Designing a minibinder for a NifB/NifX family protein

This site asks a binder to cover nonpolar side chains scattered among acidic and basic ones, mostly on loops whose exposed backbone also needs hydrogen-bond partners. The target is a NifB/NifX family molybdenum-iron cluster-binding protein from Fundidesulfovibrio. Every structure and binding outcome here is computed, and none is measured.

Target sequence: MRSKRVLIPLYRDEVAPRFDLASAALVAVVTPGEEAIPTTDFLLPQPSAEGVCDLVLQKDVDVVICGAIEEEYYHYLRWKRVEVLDNVAAPARVALERFAKGALRAGDILFAKGGSDAR

Starting minibinder, 87 residues: DDYEMSEETREEAIEVIREIVDSIKGPATVTIEEYNDRVIARITTEDGDRYTIRVWVDDGELEVAISKRKPGSNGAVVEMETIRIAQ

In silico complex, binder last:
Amino acid sequence: MRSKRVLIPLYRDEVAPRFDLASAALVAVVTPGEEAIPTTDFLLPQPSAEGVCDLVLQKDVDVVICGAIEEEYYHYLRWKRVEVLDNVAAPARVALERFAKGALRAGDILFAKGGSDAR
Amino acid sequence: DDYEMSEETREEAIEVIREIVDSIKGPATVTIEEYNDRVIARITTEDGDRYTIRVWVDDGELEVAISKRKPGSNGAVVEMETIRIAQ
């Protein structure tokens, strides 16, 4: 069983709606069987898709969890053998925890609902 | 982001979504899901284009993020737009 390094571009405490506009990212180390998920936040004061991609490579990231990402960068990351779970709308910690359980899918929406409308 | 959206703001968010849907040509399937602090719509047109619209409150304004995906793409977004609407 091996750890996976996960990067999430951030908007406040959420997965950034746009990959290219995130001014911060977290990098987490997810180890199967461990409850703790150590994370480190990085600032991206001049947001760009290229800057996020550079951080992914610099930190040996295995998986990106993100919102909207342009085709060019999606394919670039996949070409670099980085898994991309895109179009995720969620608090970043919730997405990360769901990923750690093996249940996160691209396109997931994980915000709280106020009723019984989940179907 | 840290609070529940008021009923009035939720109604405004849904109205914005409907205006965007009305601007999309042709028949479309629309699913609107309401969450405590945002509204998210997914639209699939007859031609297979897929839109996601997210509406939430940021700094007292509605923030609207729209992304479009083409049929047969690997899920990657081909168009993105962000709109802020003063309340």

Each step makes substitutions in the template, the best binder so far, and is judged against it.

Problem: Estimate whether I to L at position 40, with R to K at position 54, improves, impairs or maintains binding.

Solution: It likely impairs binding, so the template stays. On neighboring binder strands, I40 rests against target I109, and R54 against target P17 and A89. Both substitutions are conservative, yet the variant cannot be placed reliably, and neither can be blamed alone.

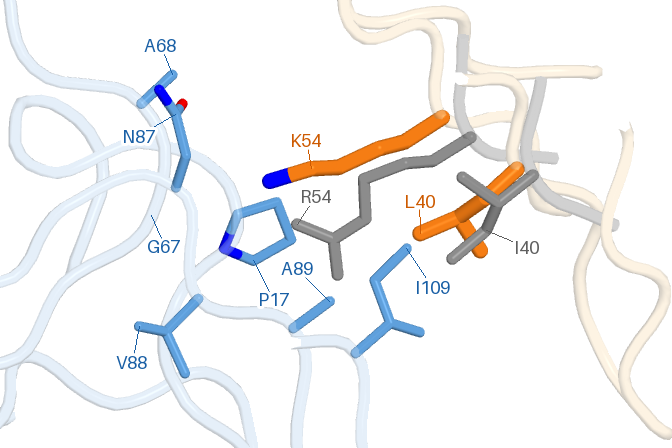
Substitutions I to L at position 40 and R to K at position 54, with old side chains gray, new ones orange, and target residues including P17, A89 and I109 blue. Throughout, dashed lines are the polar contacts of just the one model drawn; some don't hold up in repeat predictions, and the text doesn't count them.

Problem: Can I order D to N at position 1, with M to K at position 80, without worrying about losing binding?

Solution: No, binding likely drops, and the pair is discarded. Binder D1 has no steady partner, while strand residue M80 lies against target R18, A68 and E70. Lysine may suit that packing poorly, but no dependable model of the complex emerges to show it.

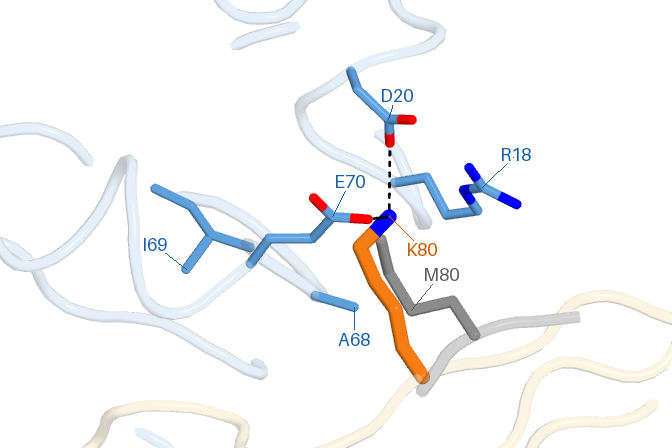
M to K at position 80, with target R18, A68 and E70.

Problem: What is the expected outcome of V to S at position 77 with E to I at position 79?

Solution: Binding is likely improved, giving a new template. Loop residue S77 keeps valine's backbone bond to target E71, loses its contacts with A68 and I69, and hydrogen-bonds to D86. Unlike the glutamate, binder I79 settles against target A68, I69 and E70. These gains may outweigh some packing lost elsewhere.

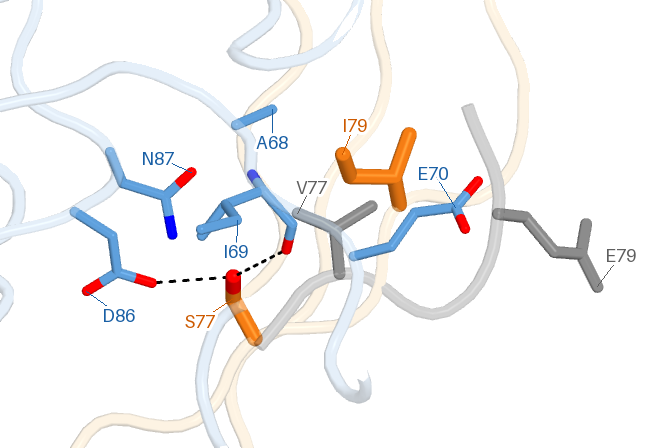
V to S at position 77 and E to I at position 79, with target A68, I69, E70 and D86.

Problem: Does D to K at position 37, with S to Q at position 67, raise binding?

Solution: It does in the prediction, and both carry forward. Binder loop residue D37 puts a negative charge near target E14, whereas lysine forms a salt bridge there and touches F111. Strand residue Q67 retains serine's hydrogen bond to target N87 and adds packing against A68. Either substitution could be responsible.

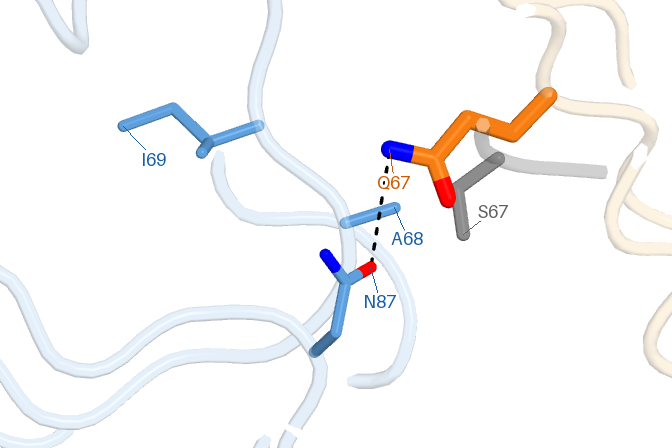
S to Q at position 67, with target A68, I69 and N87.

Problem: Estimate whether I to M at position 40 improves, impairs or maintains binding.

Solution: It likely impairs binding, so isoleucine stays. Both side chains reach target I109 from the second strand, so the contacts do not explain the drop. Isoleucine's stiffer, branched shape may fit better.

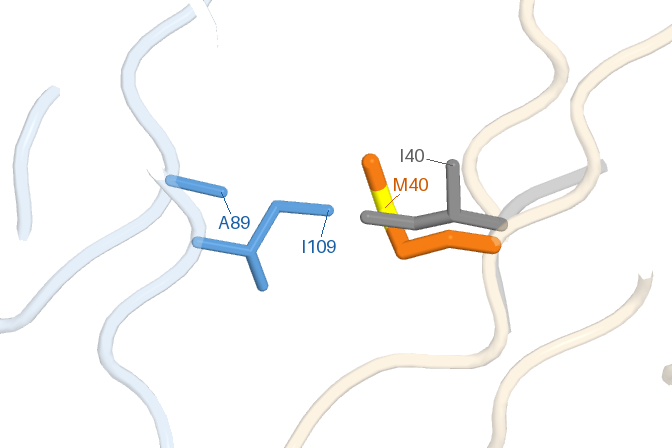
I to M at position 40, with target A89 and I109.

Problem: Can I order K to L at position 37, with M to L at position 80, without losing binding?

Solution: No, binding likely drops sharply, and the template stands. The variant has no trustworthy placement. Leucine cannot replace the salt bridge from binder K37 to target E14, though disturbing M80's fit against target A68 and E70 may also matter.

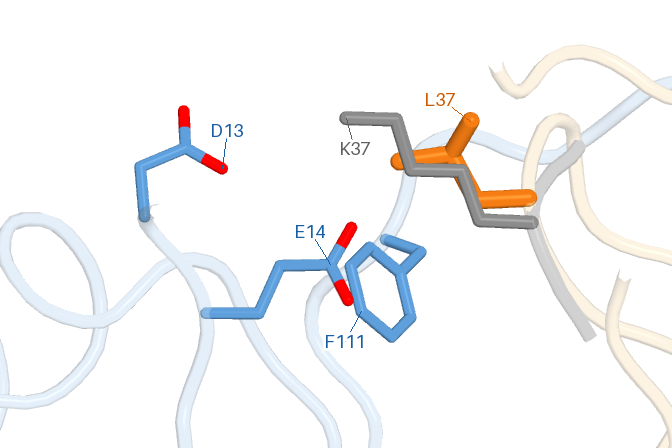
K to L at position 37, with target D13, E14 and F111.

Problem: What is expected from E to W at position 4, R to H at position 10 and N to M at position 36?

Solution: Binding is likely impaired, and none is kept. Binder positions 4 and 10 lose faint contacts with the target's tail. In the loop, M36 retains backbone pairing with target A112 but loses another hydrogen bond there and the pairing with G114. A looser hold on the tail may outweigh binder Q67's new bond to target D86.

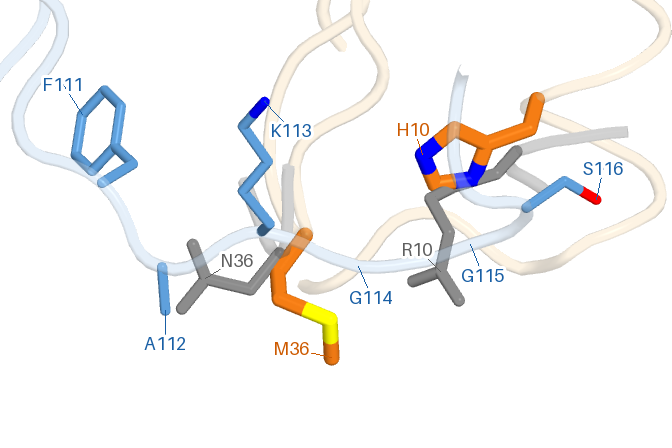
N to M at position 36 and R to H at position 10, with target F111 through S116.

Problem: Does D to E at position 58 raise binding?

Solution: It doesn't; predicted binding falls, so aspartate stays. On the third strand, D58 hydrogen-bonds to target Y11 and forms a salt bridge with R12. Glutamate keeps only the packing against Y11. The charge is unchanged, so the extra methylene probably misplaces the carboxylate.

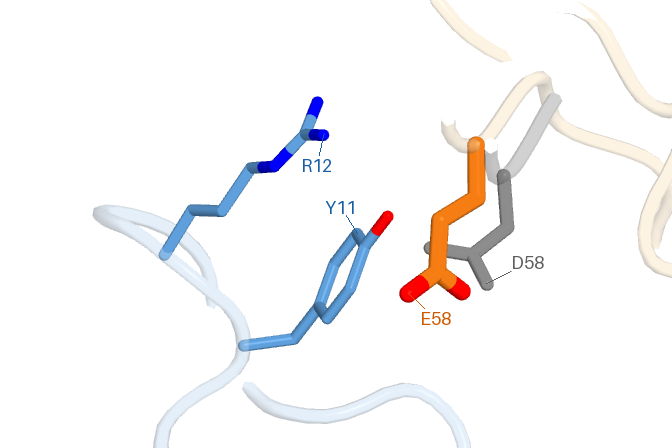
D to E at position 58, with target Y11 and R12.

Problem: Estimate whether Q to N at position 67 improves, impairs or maintains binding.

Solution: It likely impairs binding, and glutamine remains. Binder Q67 lies against target A68 and hydrogen-bonds to N87, while asparagine only grazes this patch. The shorter amide appears to lack the reach.

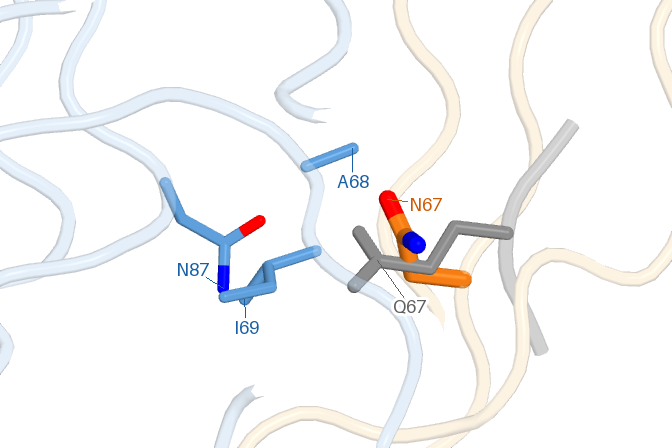
Q to N at position 67, with target A68, I69 and N87.

Problem: Can I order E to K at position 34, with E to D at position 81, without losing binding?

Solution: No, binding likely drops, so neither is adopted. Binder strand position 34 keeps its backbone bond to target G114, and position 81 loses only a glancing contact with target R18. Some packing even appears elsewhere, leaving the result unexplained.

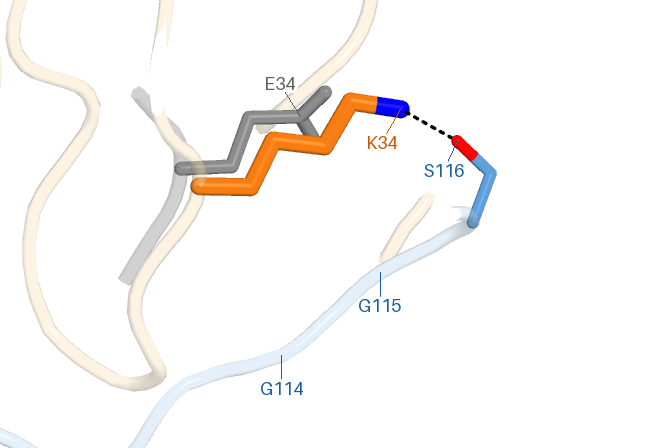
E to K at position 34, with target G114, G115 and S116.

Problem: What is the expected outcome of Y to S at position 35?

Solution: Binding is likely improved, and serine joins the template. From the first strand, tyrosine covers target I109, F111, A112 and K113, while serine touches only F111. However, binder E33, R54 and A76 gain packing against target I109, A68 and E71, respectively, although Q67 loses its bond to target N87. Removing the ring may let the surrounding surface settle closer.

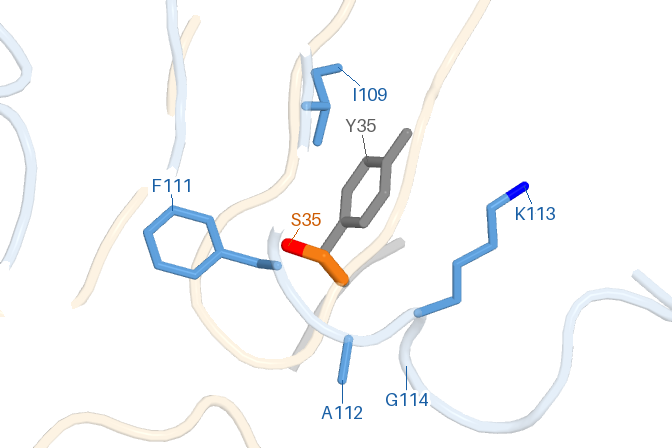
Y to S at position 35, with target I109, F111, A112 and K113.

Problem: Does D to N at position 1, with E to M at position 7, raise binding?

Solution: It does in the model, and both are kept. Position 1 still has no steady partner, but helix residue M7 gains contact with target D117. Removing negative charge near that aspartate may help, though the substitutions are not tested separately.

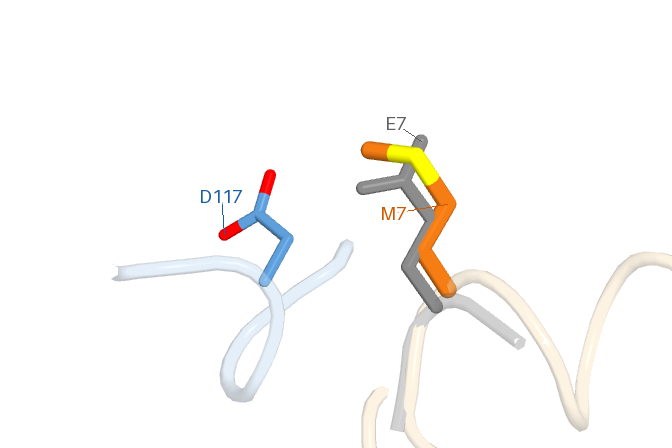
E to M at position 7, with target D117.

Problem: Estimate whether M to R at position 7, with Q to Y at position 67, improves, impairs or maintains binding.

Solution: It likely impairs binding severely, and the template is unchanged. Binder M7 rests against target D117, and Q67 skims target A68, I69 and N87. The variant yields no reliable complex, so crowding by tyrosine and loss of methionine's packing are only possibilities.

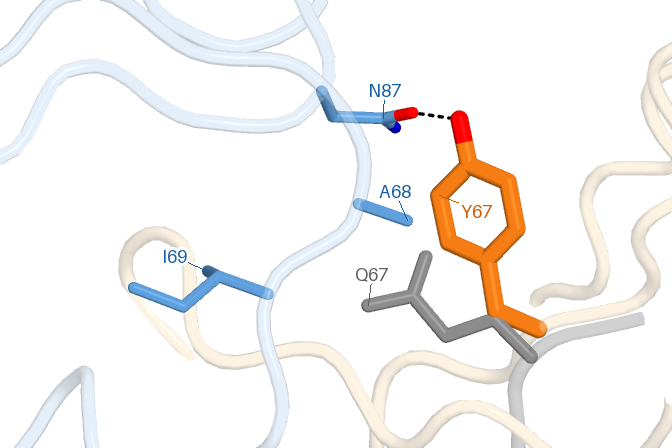
Q to Y at position 67, with target A68, I69 and N87.

Problem: Can I order R to Q at position 54 without losing binding?

Solution: Yes, predicted binding improves, and glutamine carries forward. From the third strand, arginine contacts target A68 and hydrogen-bonds to N87. Glutamine merely brushes P17 and A89, but binder Q67 regains its bond to target N87. A smaller, neutral residue may free that partner for its neighbor.

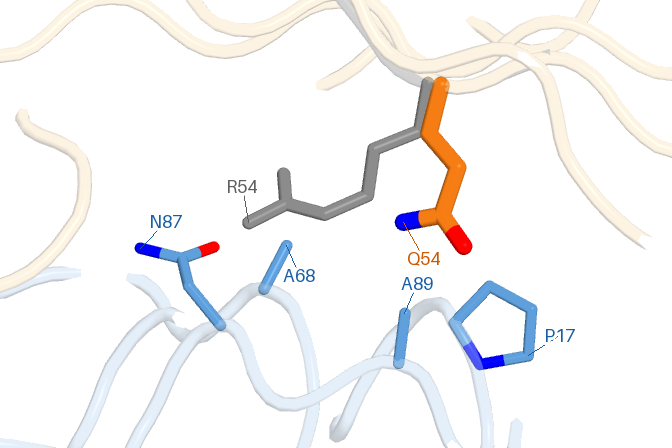
R to Q at position 54, with target P17, A68, N87 and A89.

Problem: What is expected from E to Y at position 33, A to V at position 65 and A to P at position 76?

Solution: Binding is likely improved, and all three enter the template. Strand residue Y33 keeps contact with target I109 and trades a salt bridge to K113 for packing against F111 and K113. Strand residue V65 reaches target A68 as well as R18. Loop residue P76 exchanges backbone bonds to target I69 and E71 for packing against E71 and Y74. The binder also shifts, gaining contacts with target R119 while losing hydrogen bonds to A112. Broader nonpolar coverage may help, but no single substitution can take the credit.

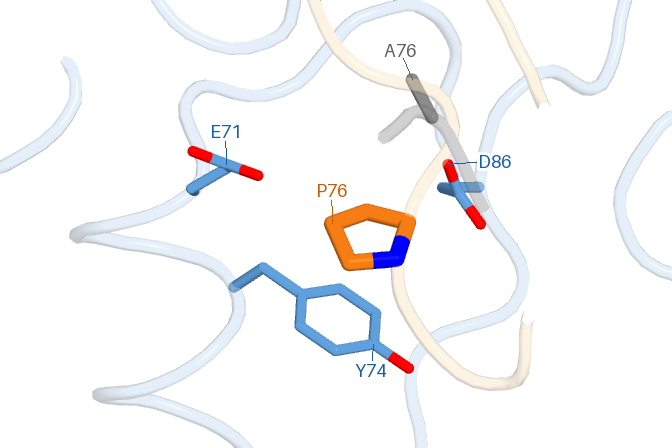
A to P at position 76, with the old binder laid onto the new pose beside target E71, Y74 and D86.

Problem: Does S to D at position 35, with V to R at position 57, raise binding?

Solution: It doesn't; predicted binding is about flat, so the template stays. Binder D35 still touches target F111 but replaces a hydrogen bond to E14 with a like-charge approach. Strand position 57 bonds to target Y11 through its backbone with either side chain. New packing by binder E34 along the target's tail may offset the repulsion and contacts lost elsewhere.

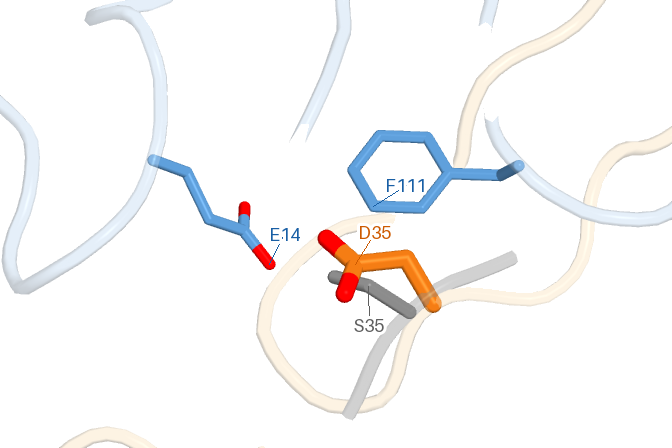
S to D at position 35, with target E14 and F111.

The best design comes from the step that introduces Y33, V65 and P76. It is predicted to bind far better than the start, with a confidently modelled interface.

Final sequence: NDYEMSMETREEAIEVIREIVDSIKGPATVTIYESNKRVIARITTEDGDRYTIQVWVDDGELEVVIQKRKPGSNGPSVIMETIRIAQ

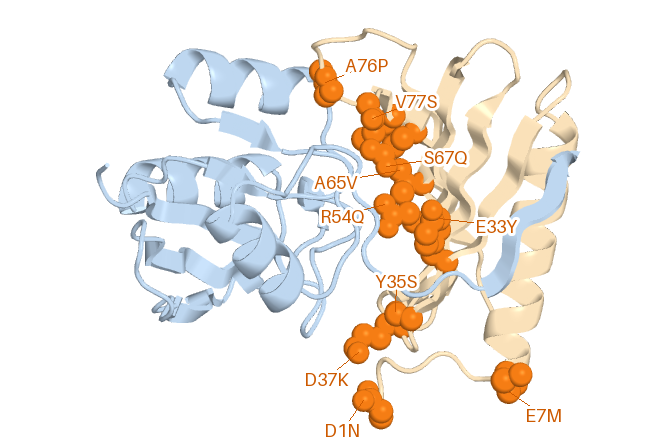
The whole final complex, with the target pale blue, the binder pale orange and side chains that differ from the start as orange spheres.

The predictions favor a binder whose first strand, from A28 to E34, pairs with the target's backbone between A112 and R119. Target I109 and F111 suit an aromatic side chain at binder position 33 and isoleucine at 40, with a small residue at 35. Target A68 through Y74 suit nonpolar packing from binder V65, P76 and I79, alongside glutamine at 67 and a small polar residue at 77. Several of these preferences rest on combined substitutions.

Around the charged loop, the models favor basic binder residues at 37 and 38 facing target D13 and E14, with W56 covering target Y11, P17 and R18. They prefer glutamine to arginine at binder position 54, and disfavor lengthening D58, shortening Q67 or placing methionine at 40. Replacing K37 or M80, or putting a bulky ring at 67, also looks risky, though that evidence comes only from pairs.